Designing a minibinder against a DUF4442 domain-containing protein

How does a small helical protein hold on to a surface that is both greasy and positively charged? That was the problem posed by this site on a DUF4442 domain-containing protein, where aliphatic and aromatic side chains lay among lysines, across two helical stretches and the loop between them. Nonpolar groups generally favor burial, while charged groups need water or a polar partner, and a binder had to accommodate both.

The target sequence was: MSNKSSVLTAWRIVKKLPFGHWLFTKIVCFKAPYFGSMKPYILNLKAGHCSARVKNRRRVHNHIGTIHAIAQCNLAELCAGVMVDSTVPVKTHRWIPKGMTVQYLAKVDTDVTAIAEIDLPHQWLDKEDLVVPVKLYNTRNELVFTADITMYITAKK

Our starting point was this 71-residue minibinder: QSLEERFRELLDGEDPEVARYFERAFLASFDPEDRELFEAFVEVFRELRKMFSPEQIARIFEEYFRRVRQQ

The predicted pose of the binder on its target:
Amino acid sequence: MSNKSSVLTAWRIVKKLPFGHWLFTKIVCFKAPYFGSMKPYILNLKAGHCSARVKNRRRVHNHIGTIHAIAQCNLAELCAGVMVDSTVPVKTHRWIPKGMTVQYLAKVDTDVTAIAEIDLPHQWLDKEDLVVPVKLYNTRNELVFTADITMYITAKK
Amino acid sequence: QSLEERFRELLDGEDPEVARYFERAFLASFDPEDRELFEAFVEVFRELRKMFSPEQIARIFEEYFRRVRQQ
């Protein structure tokens, strides 16, 4: 198995190629195909931070032509999952999603950007619930959605 | 060392059809004189080979090379 930084290492290496952000996102969606349904684009990745974007287009629309609530949840999960994969020390710990609480703050009629962040350094416990906050912003920089995604973190034995 | 020789070294032990695909796609998509770009490509291929078969990498890169050529 790769070290704890394999996702982050892949991000850094793939960025050396033209369209590297696009290529990295394609690799993520190849591994996890459902994320590909919204055609996301990962903007930035580092330990404790991931940002990603989805364009406002028909493939992600609800019946009134705004971004579907579940597409917003899907983007939030992608963003949190990639951040956690880049942050949790995979040699010593594993994670699984446990739950998600969301708030829909406004209709979303533009492209959206998701930001998943946690404070570092973090002391990784043998068992813990890690809440990952994710915020989505429209192109006017208005907050339109929040999620708290709970990750169940356990030590490998 | 020529670009052809470097591709042969990268692709040694790989399925010949996969090897020819990557050689042709790289030459169609990138400046063959750009050593830094070639080295980045090799590094990416090697990292992906830790997780994916050469056939899977070819599928990922098929769309990528098409996008590069359309620029």

All the structures and effects here are a structural model's predictions, plausible but never checked by measurement. Each mutant was made from the best design so far, the current lead, and compared with it.

Mutant 1. We begin with Phe30Asn, in a binder loop where the phenylalanine rested against the target's Pro18. Predicted affinity fell sharply, and the model could not place the mutant reliably on the target. Aromatic rings stack well against proline, and a small polar amide was probably a poor substitute.

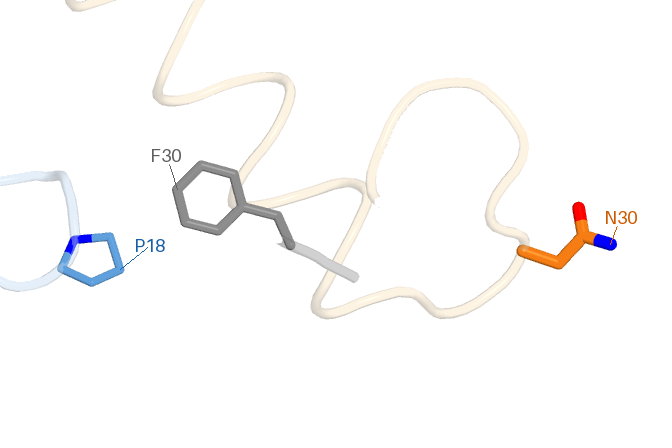
Phe30Asn is overlaid on the starting pose near target Pro18, with the old side chain gray, the new one orange and the target blue. These views use one predicted model apiece and draw its polar contacts as dashes; some don't hold up in repeat predictions, and the text doesn't count them.

Mutant 2. Phe41Leu, in the binder's third helix, was paired with Arg59Glu, in its fourth. Phe41 had only grazed target Leu17, and Arg59 had lain against target Phe30. Computed binding went down. Leu41 now met Leu17 properly and Glu59 still reached Phe30, but the binder's Phe61 lost target Leu23, and its Tyr64 traded packing against Pro18 for Leu17. That rearrangement may have outweighed the gain, though neither change was tested alone.

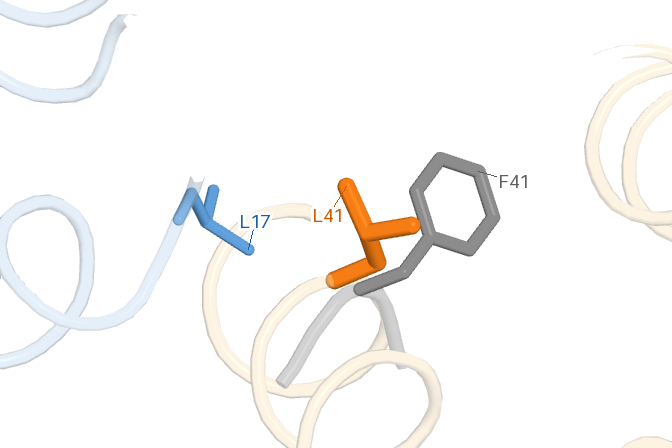
Phe41Leu is shown beside target Leu17.

Mutant 3. Phe41Trp enlarged the ring at the edge of target Leu17, while Ile60Leu altered a fourth-helix residue that touched target Phe30. By the model, this mutant was much less likely to bind. Trp41 still only skimmed Leu17, and Leu60 added target Lys26 to its Phe30 contact. Elsewhere, binder Glu43 lost its salt bridge to Lys16, and binder Val44 lost Ile13 and Val14, suggesting that one or both changes had displaced the third helix.

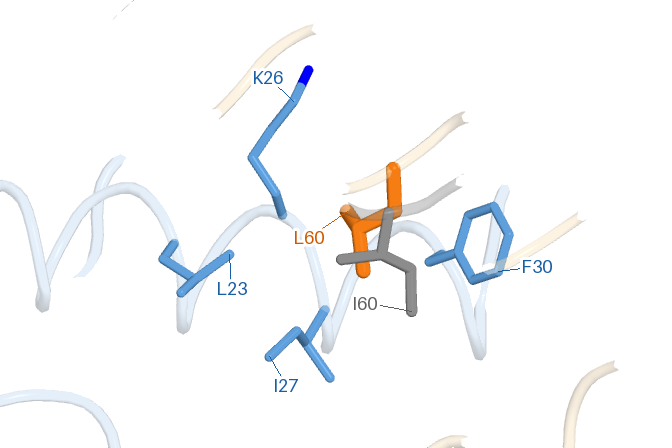
Ile60Leu is shown with target Leu23, Lys26, Ile27 and Phe30.

Mutant 4. Next came Ala40Leu with Glu63Ile. Ala40, in the third helix, sat against target Lys16; Glu63, in the fourth, touched target Trp22 and Lys26 and formed a salt bridge with the latter. Predicted affinity decreased steeply, and no dependable complex emerged. Crowding at position 40 or a poorly suited side chain at 63 could have been responsible.

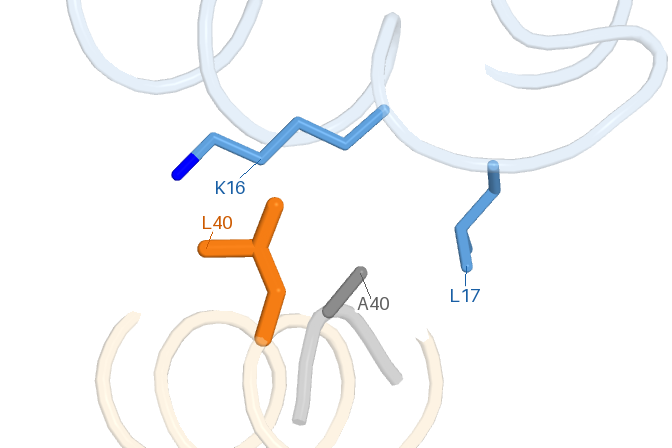
Ala40Leu is overlaid on the starting pose beside target Lys16 and Leu17.

Mutant 5. Here the changes were Glu43Leu and Phe61Tyr. The glutamate had leaned on target Ile13 and paired with the charge of Lys16, while the phenylalanine had contacted target Leu23. Computed binding went far down, leaving the binder's position uncertain. The pair removed a complementary charge and put a hydroxyl into a nonpolar contact, and both may have been costly.

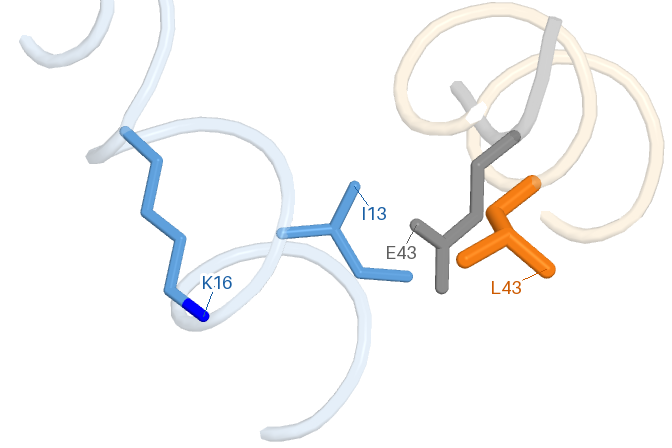
Glu43Leu is shown with target Ile13 and Lys16.

Mutant 6. Tyr64Leu replaced a fourth-helix residue that nestled among target Pro18, Trp22 and Leu23 and hydrogen-bonded to the backbone of Pro18. The result was a large fall in predicted affinity. Leucine touched Phe19 and Trp22 but lost Pro18 and Leu23. It could supply neither the broad ring nor the hydroxyl, so it probably anchored the binder less well at the target's loop.

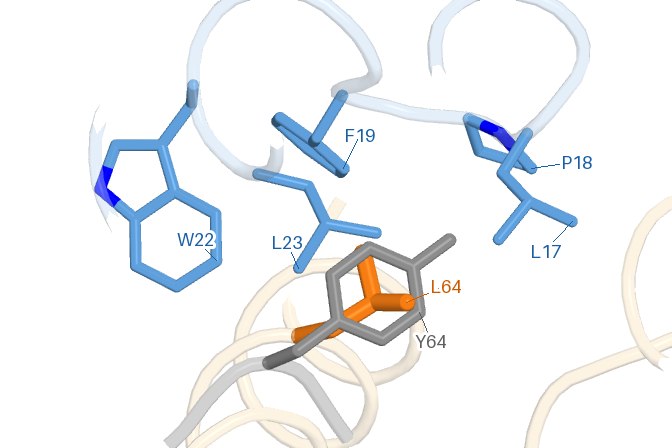
Tyr64Leu is shown among target Leu17, Pro18, Phe19, Trp22 and Leu23.

Mutant 7. Glu43Arg reversed the charge of the binder residue that touched target Ile13 and bridged to Lys16. Predicted affinity decreased. Arginine kept the Ile13 contact, but the salt bridge was gone, and binder Ala40 lost Lys16 as well. A positive side chain presumably made an unwelcome neighbor for the lysine.

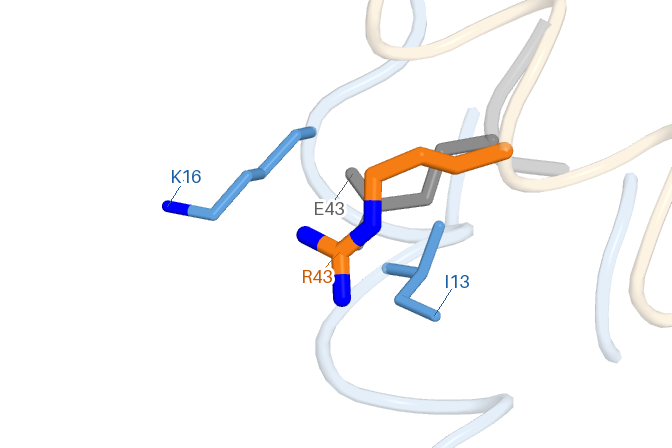
Glu43Arg is shown beside target Ile13 and Lys16.

Mutant 8. Glu63Asp shortened the acid that lay against target Trp22 and paired with Lys26. Computed binding stayed about level. Aspartate retained its contact and salt bridge with Lys26 but no longer reached Trp22, which suggested that touching the tryptophan from this position contributed little.

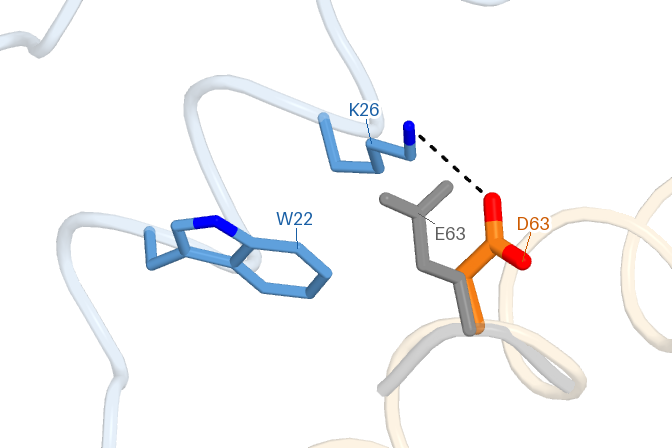
Glu63Asp is shown with target Trp22 and Lys26.

Mutant 9. The same Glu63Asp, facing target Trp22 and Lys26, was then combined with Ile60Met, where isoleucine had met target Phe30. The model rated this mutant far less likely to bind and found no trustworthy arrangement for it. Because Asp63 alone had been tolerated, suspicion fell on the methionine, at least in this combination. Its long, flexible chain may have fitted less snugly than the branched isoleucine.

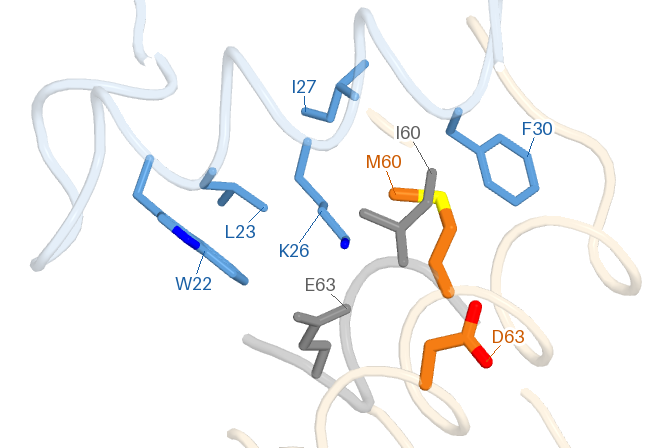
Ile60Met and Glu63Asp are overlaid on the starting pose near target Trp22, Leu23, Lys26, Ile27 and Phe30.

Mutant 10. Phe61Tyr, now on its own, added a hydroxyl to the binder ring that touched target Leu23. Predicted affinity fell. Tyr61 made no lasting contact with the target, although binder Tyr64 picked up Leu17. The hydroxyl was probably hard to accommodate in these nonpolar surroundings. The loss was smaller than in mutant 5, implying that Glu43Leu had added to the damage there.

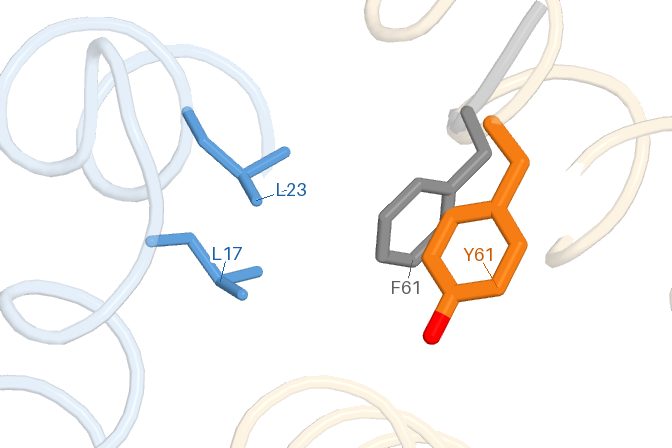
Phe61Tyr is shown near target Leu17 and Leu23.

Mutant 11. Tyr64Val put a short, branched residue in place of the tyrosine that hydrogen-bonded to target Pro18 and touched Trp22 and Leu23. Down went computed binding, by a wide margin, and the model settled on no convincing complex. Like leucine, valine lacked both ring and hydroxyl, so these mutants could not tell us which feature mattered more.

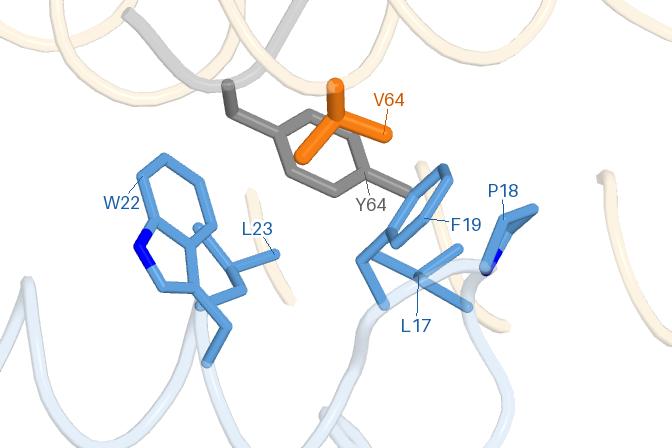
Tyr64Val is shown with target Leu17, Pro18, Phe19, Trp22 and Leu23.

Mutant 12. Phe52Val lay in the loop between the binder's third and fourth helices, where phenylalanine spanned target Phe30 and Lys31. Predicted affinity decreased greatly. Valine held only Phe30, and the distant salt bridge from binder Glu43 to target Lys16 disappeared. The large ring had probably steadied the whole pose by covering both the aromatic residue and the lysine's hydrocarbon stem.

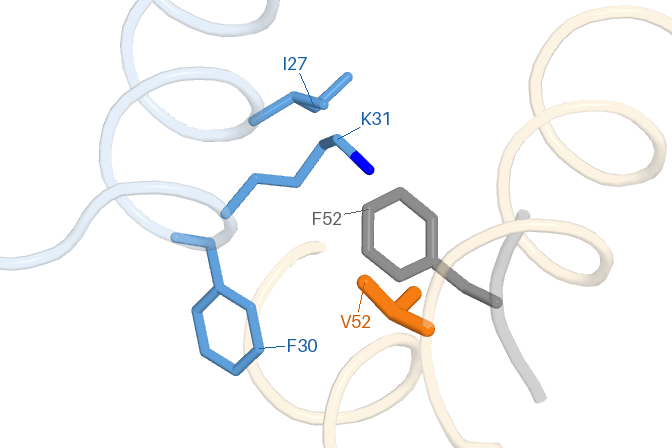
Phe52Val is shown beside target Ile27, Phe30 and Lys31.

Mutant 13. Val44Tyr changed a third-helix residue that faced an aliphatic patch formed by target Ile13, Val14 and Leu17. This mutant was less likely to bind, by the model. Tyrosine kept Val14 and reached Leu23 and Ile27 at the expense of Ile13 and Leu17, while binder Ile60 also gained Ile27. A rigid ring with a polar tip may have been too bulky or too polar for the space between the target's helices.

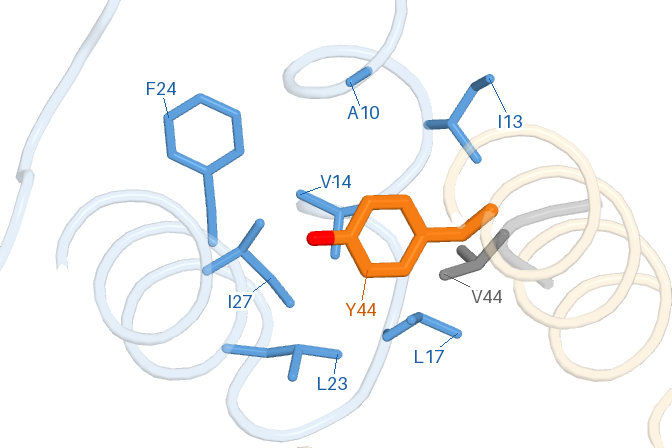
Val44Tyr is shown among target Ala10, Ile13, Val14, Leu17, Leu23, Phe24 and Ile27.

Mutant 14. Leu37Lys and Val44Leu both lay in the binder's third helix, where Leu37 had touched target Pro18 and Val44 had touched Ile13, Val14 and Leu17. Predicted affinity rose, and this mutant became the current lead. Lys37 lay along Leu17 and Pro18, while Leu44 gave up Ile13 and Leu17 to span Val14 and Ile27. Binder Glu47 also gained a hydrogen bond to target Ser6 and a contact with Thr9. Leucine may have linked the target's helices without tyrosine's bulk or polarity, but the credit belonged to the pair.

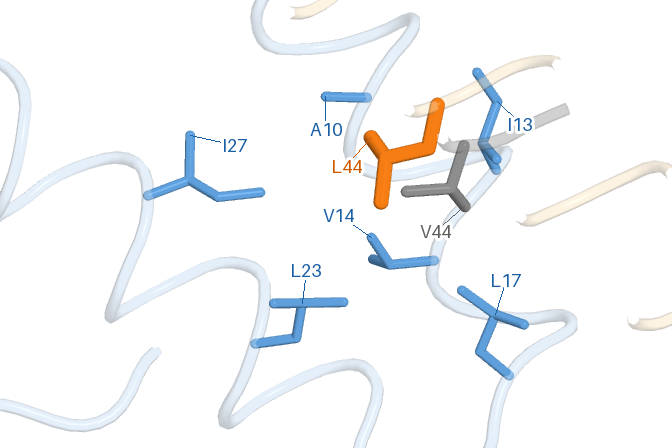
Val44Leu is shown among target Ala10, Ile13, Val14, Leu17, Leu23 and Ile27.

Mutant 15. On that background, Phe26Tyr altered a residue in the binder's second helix that had no persistent contact with the target. Computed binding went up, so Tyr26 joined Lys37 and Leu44 in the current lead. The tyrosine also stayed clear of the target, and binder Lys37 lost Leu17. These contacts did not explain the gain, which may have arisen within the binder's own fold.

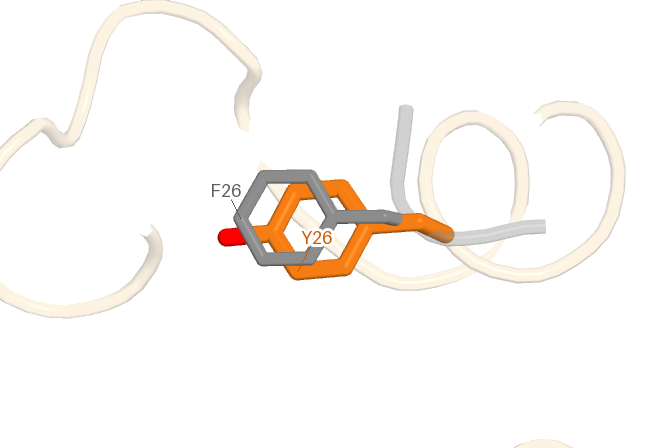
Phe26Tyr is shown with no target residue close enough to draw.

Mutant 16. Gln56Glu turned an amide into an acid in the fourth helix, at a position touching target Phe30. Predicted affinity was essentially unchanged, and the current lead kept its glutamine. Glutamate made the same contact, probably because the two side chains are so alike in length and shape.

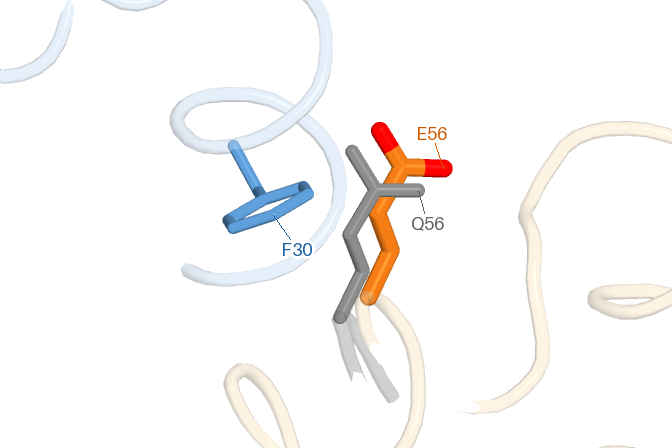
Gln56Glu is shown beside target Phe30.

Mutant 17. Glu63Leu removed the acid that, in the current lead, touched target Trp22 and bridged to Lys26. There was a steep decrease in predicted affinity. Leucine merely brushed Trp22 and could form no salt bridge, and binder Phe61 lost target Leu23. The fourth helix may have seated less well, though the contacts did not establish which loss mattered.

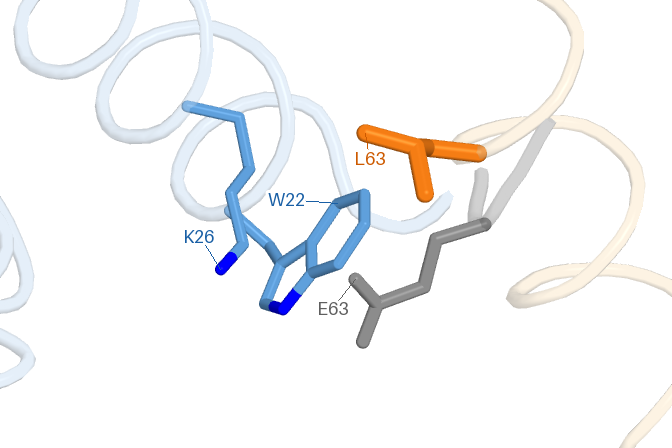
Glu63Leu is shown with target Trp22 and Lys26.

Mutant 18. Ser29Lys introduced a long, positive side chain in the binder's second helix, where serine had made no regular contact with the target. The model judged it less likely to bind. Lysine made no such contact either, so the cause was unclear; added positive charge facing a lysine-rich target was one possibility.

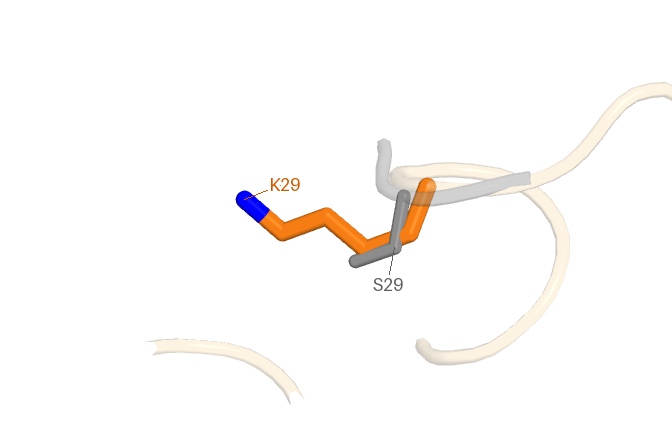
Ser29Lys is shown with no target residue within drawing range.

Mutant 19. Glu63Pro placed a proline in the fourth helix, where glutamate had met target Trp22 and paired with Lys26. Computed binding held roughly steady, and the current lead was retained. Proline only grazed Trp22 and made no salt bridge; binder Val68 lost target Phe19, while binder Glu47 gained packing against Ser6. This was surprising, since proline usually disturbs helices. The salt bridge was apparently dispensable, so its loss alone could not account for the leucine result.

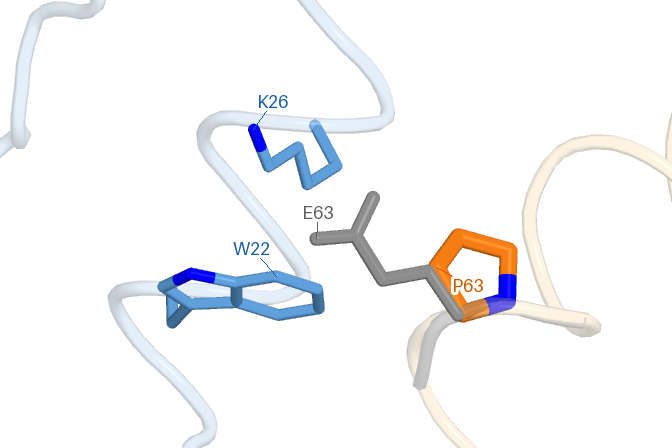
Glu63Pro is shown beside target Trp22 and Lys26.

The best design overall was mutant 15, carrying Phe26Tyr, Leu37Lys and Val44Leu. Its predicted affinity was far above that of the starting design, and its interface was modelled with confidence.

Its sequence was: QSLEERFRELLDGEDPEVARYFERAYLASFDPEDREKFEAFVELFRELRKMFSPEQIARIFEEYFRRVRQQ

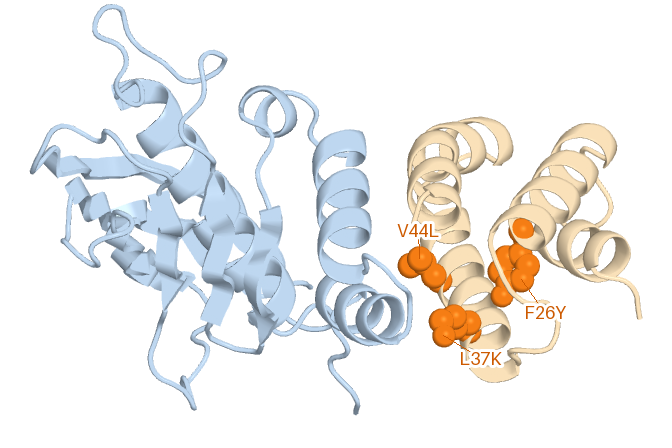
The final complex is shown with the target pale blue, the binder pale orange and the side chains that differ from the start as orange spheres.

So what did this target want from a binder? Above all, the predictions favored aromatic side chains at particular places: binder Phe30 against target Pro18, binder Phe52 over target Phe30 and Lys31, binder Phe61 against target Leu23, and binder Tyr64 beside target Trp22 and Leu23, hydrogen-bonded to the Pro18 backbone. Smaller residues at 30, 52 and 64 were heavily penalized, and an added hydroxyl at 61 was also disfavored.

Between those anchors, the predictions favored aliphatic residues of moderate size. Binder Leu44, introduced together with Lys37, ended up against target Ala10, Val14 and Ile27, whereas tyrosine at 44 fared worse than valine. Keeping binder Ile60 and the small Ala40 looked prudent, although they were only ever changed in pairs.

Near the target's lysines, the model preferred glutamate to arginine at binder position 43, even though the final complex no longer showed the Lys16 salt bridge. Position 63 accepted glutamate, aspartate or proline but was a poor place for leucine, and position 56 took either amide or acid. Away from the contact surface, the predictions favored tyrosine at binder position 26 and argued against lysine at 29, for reasons the interface did not reveal.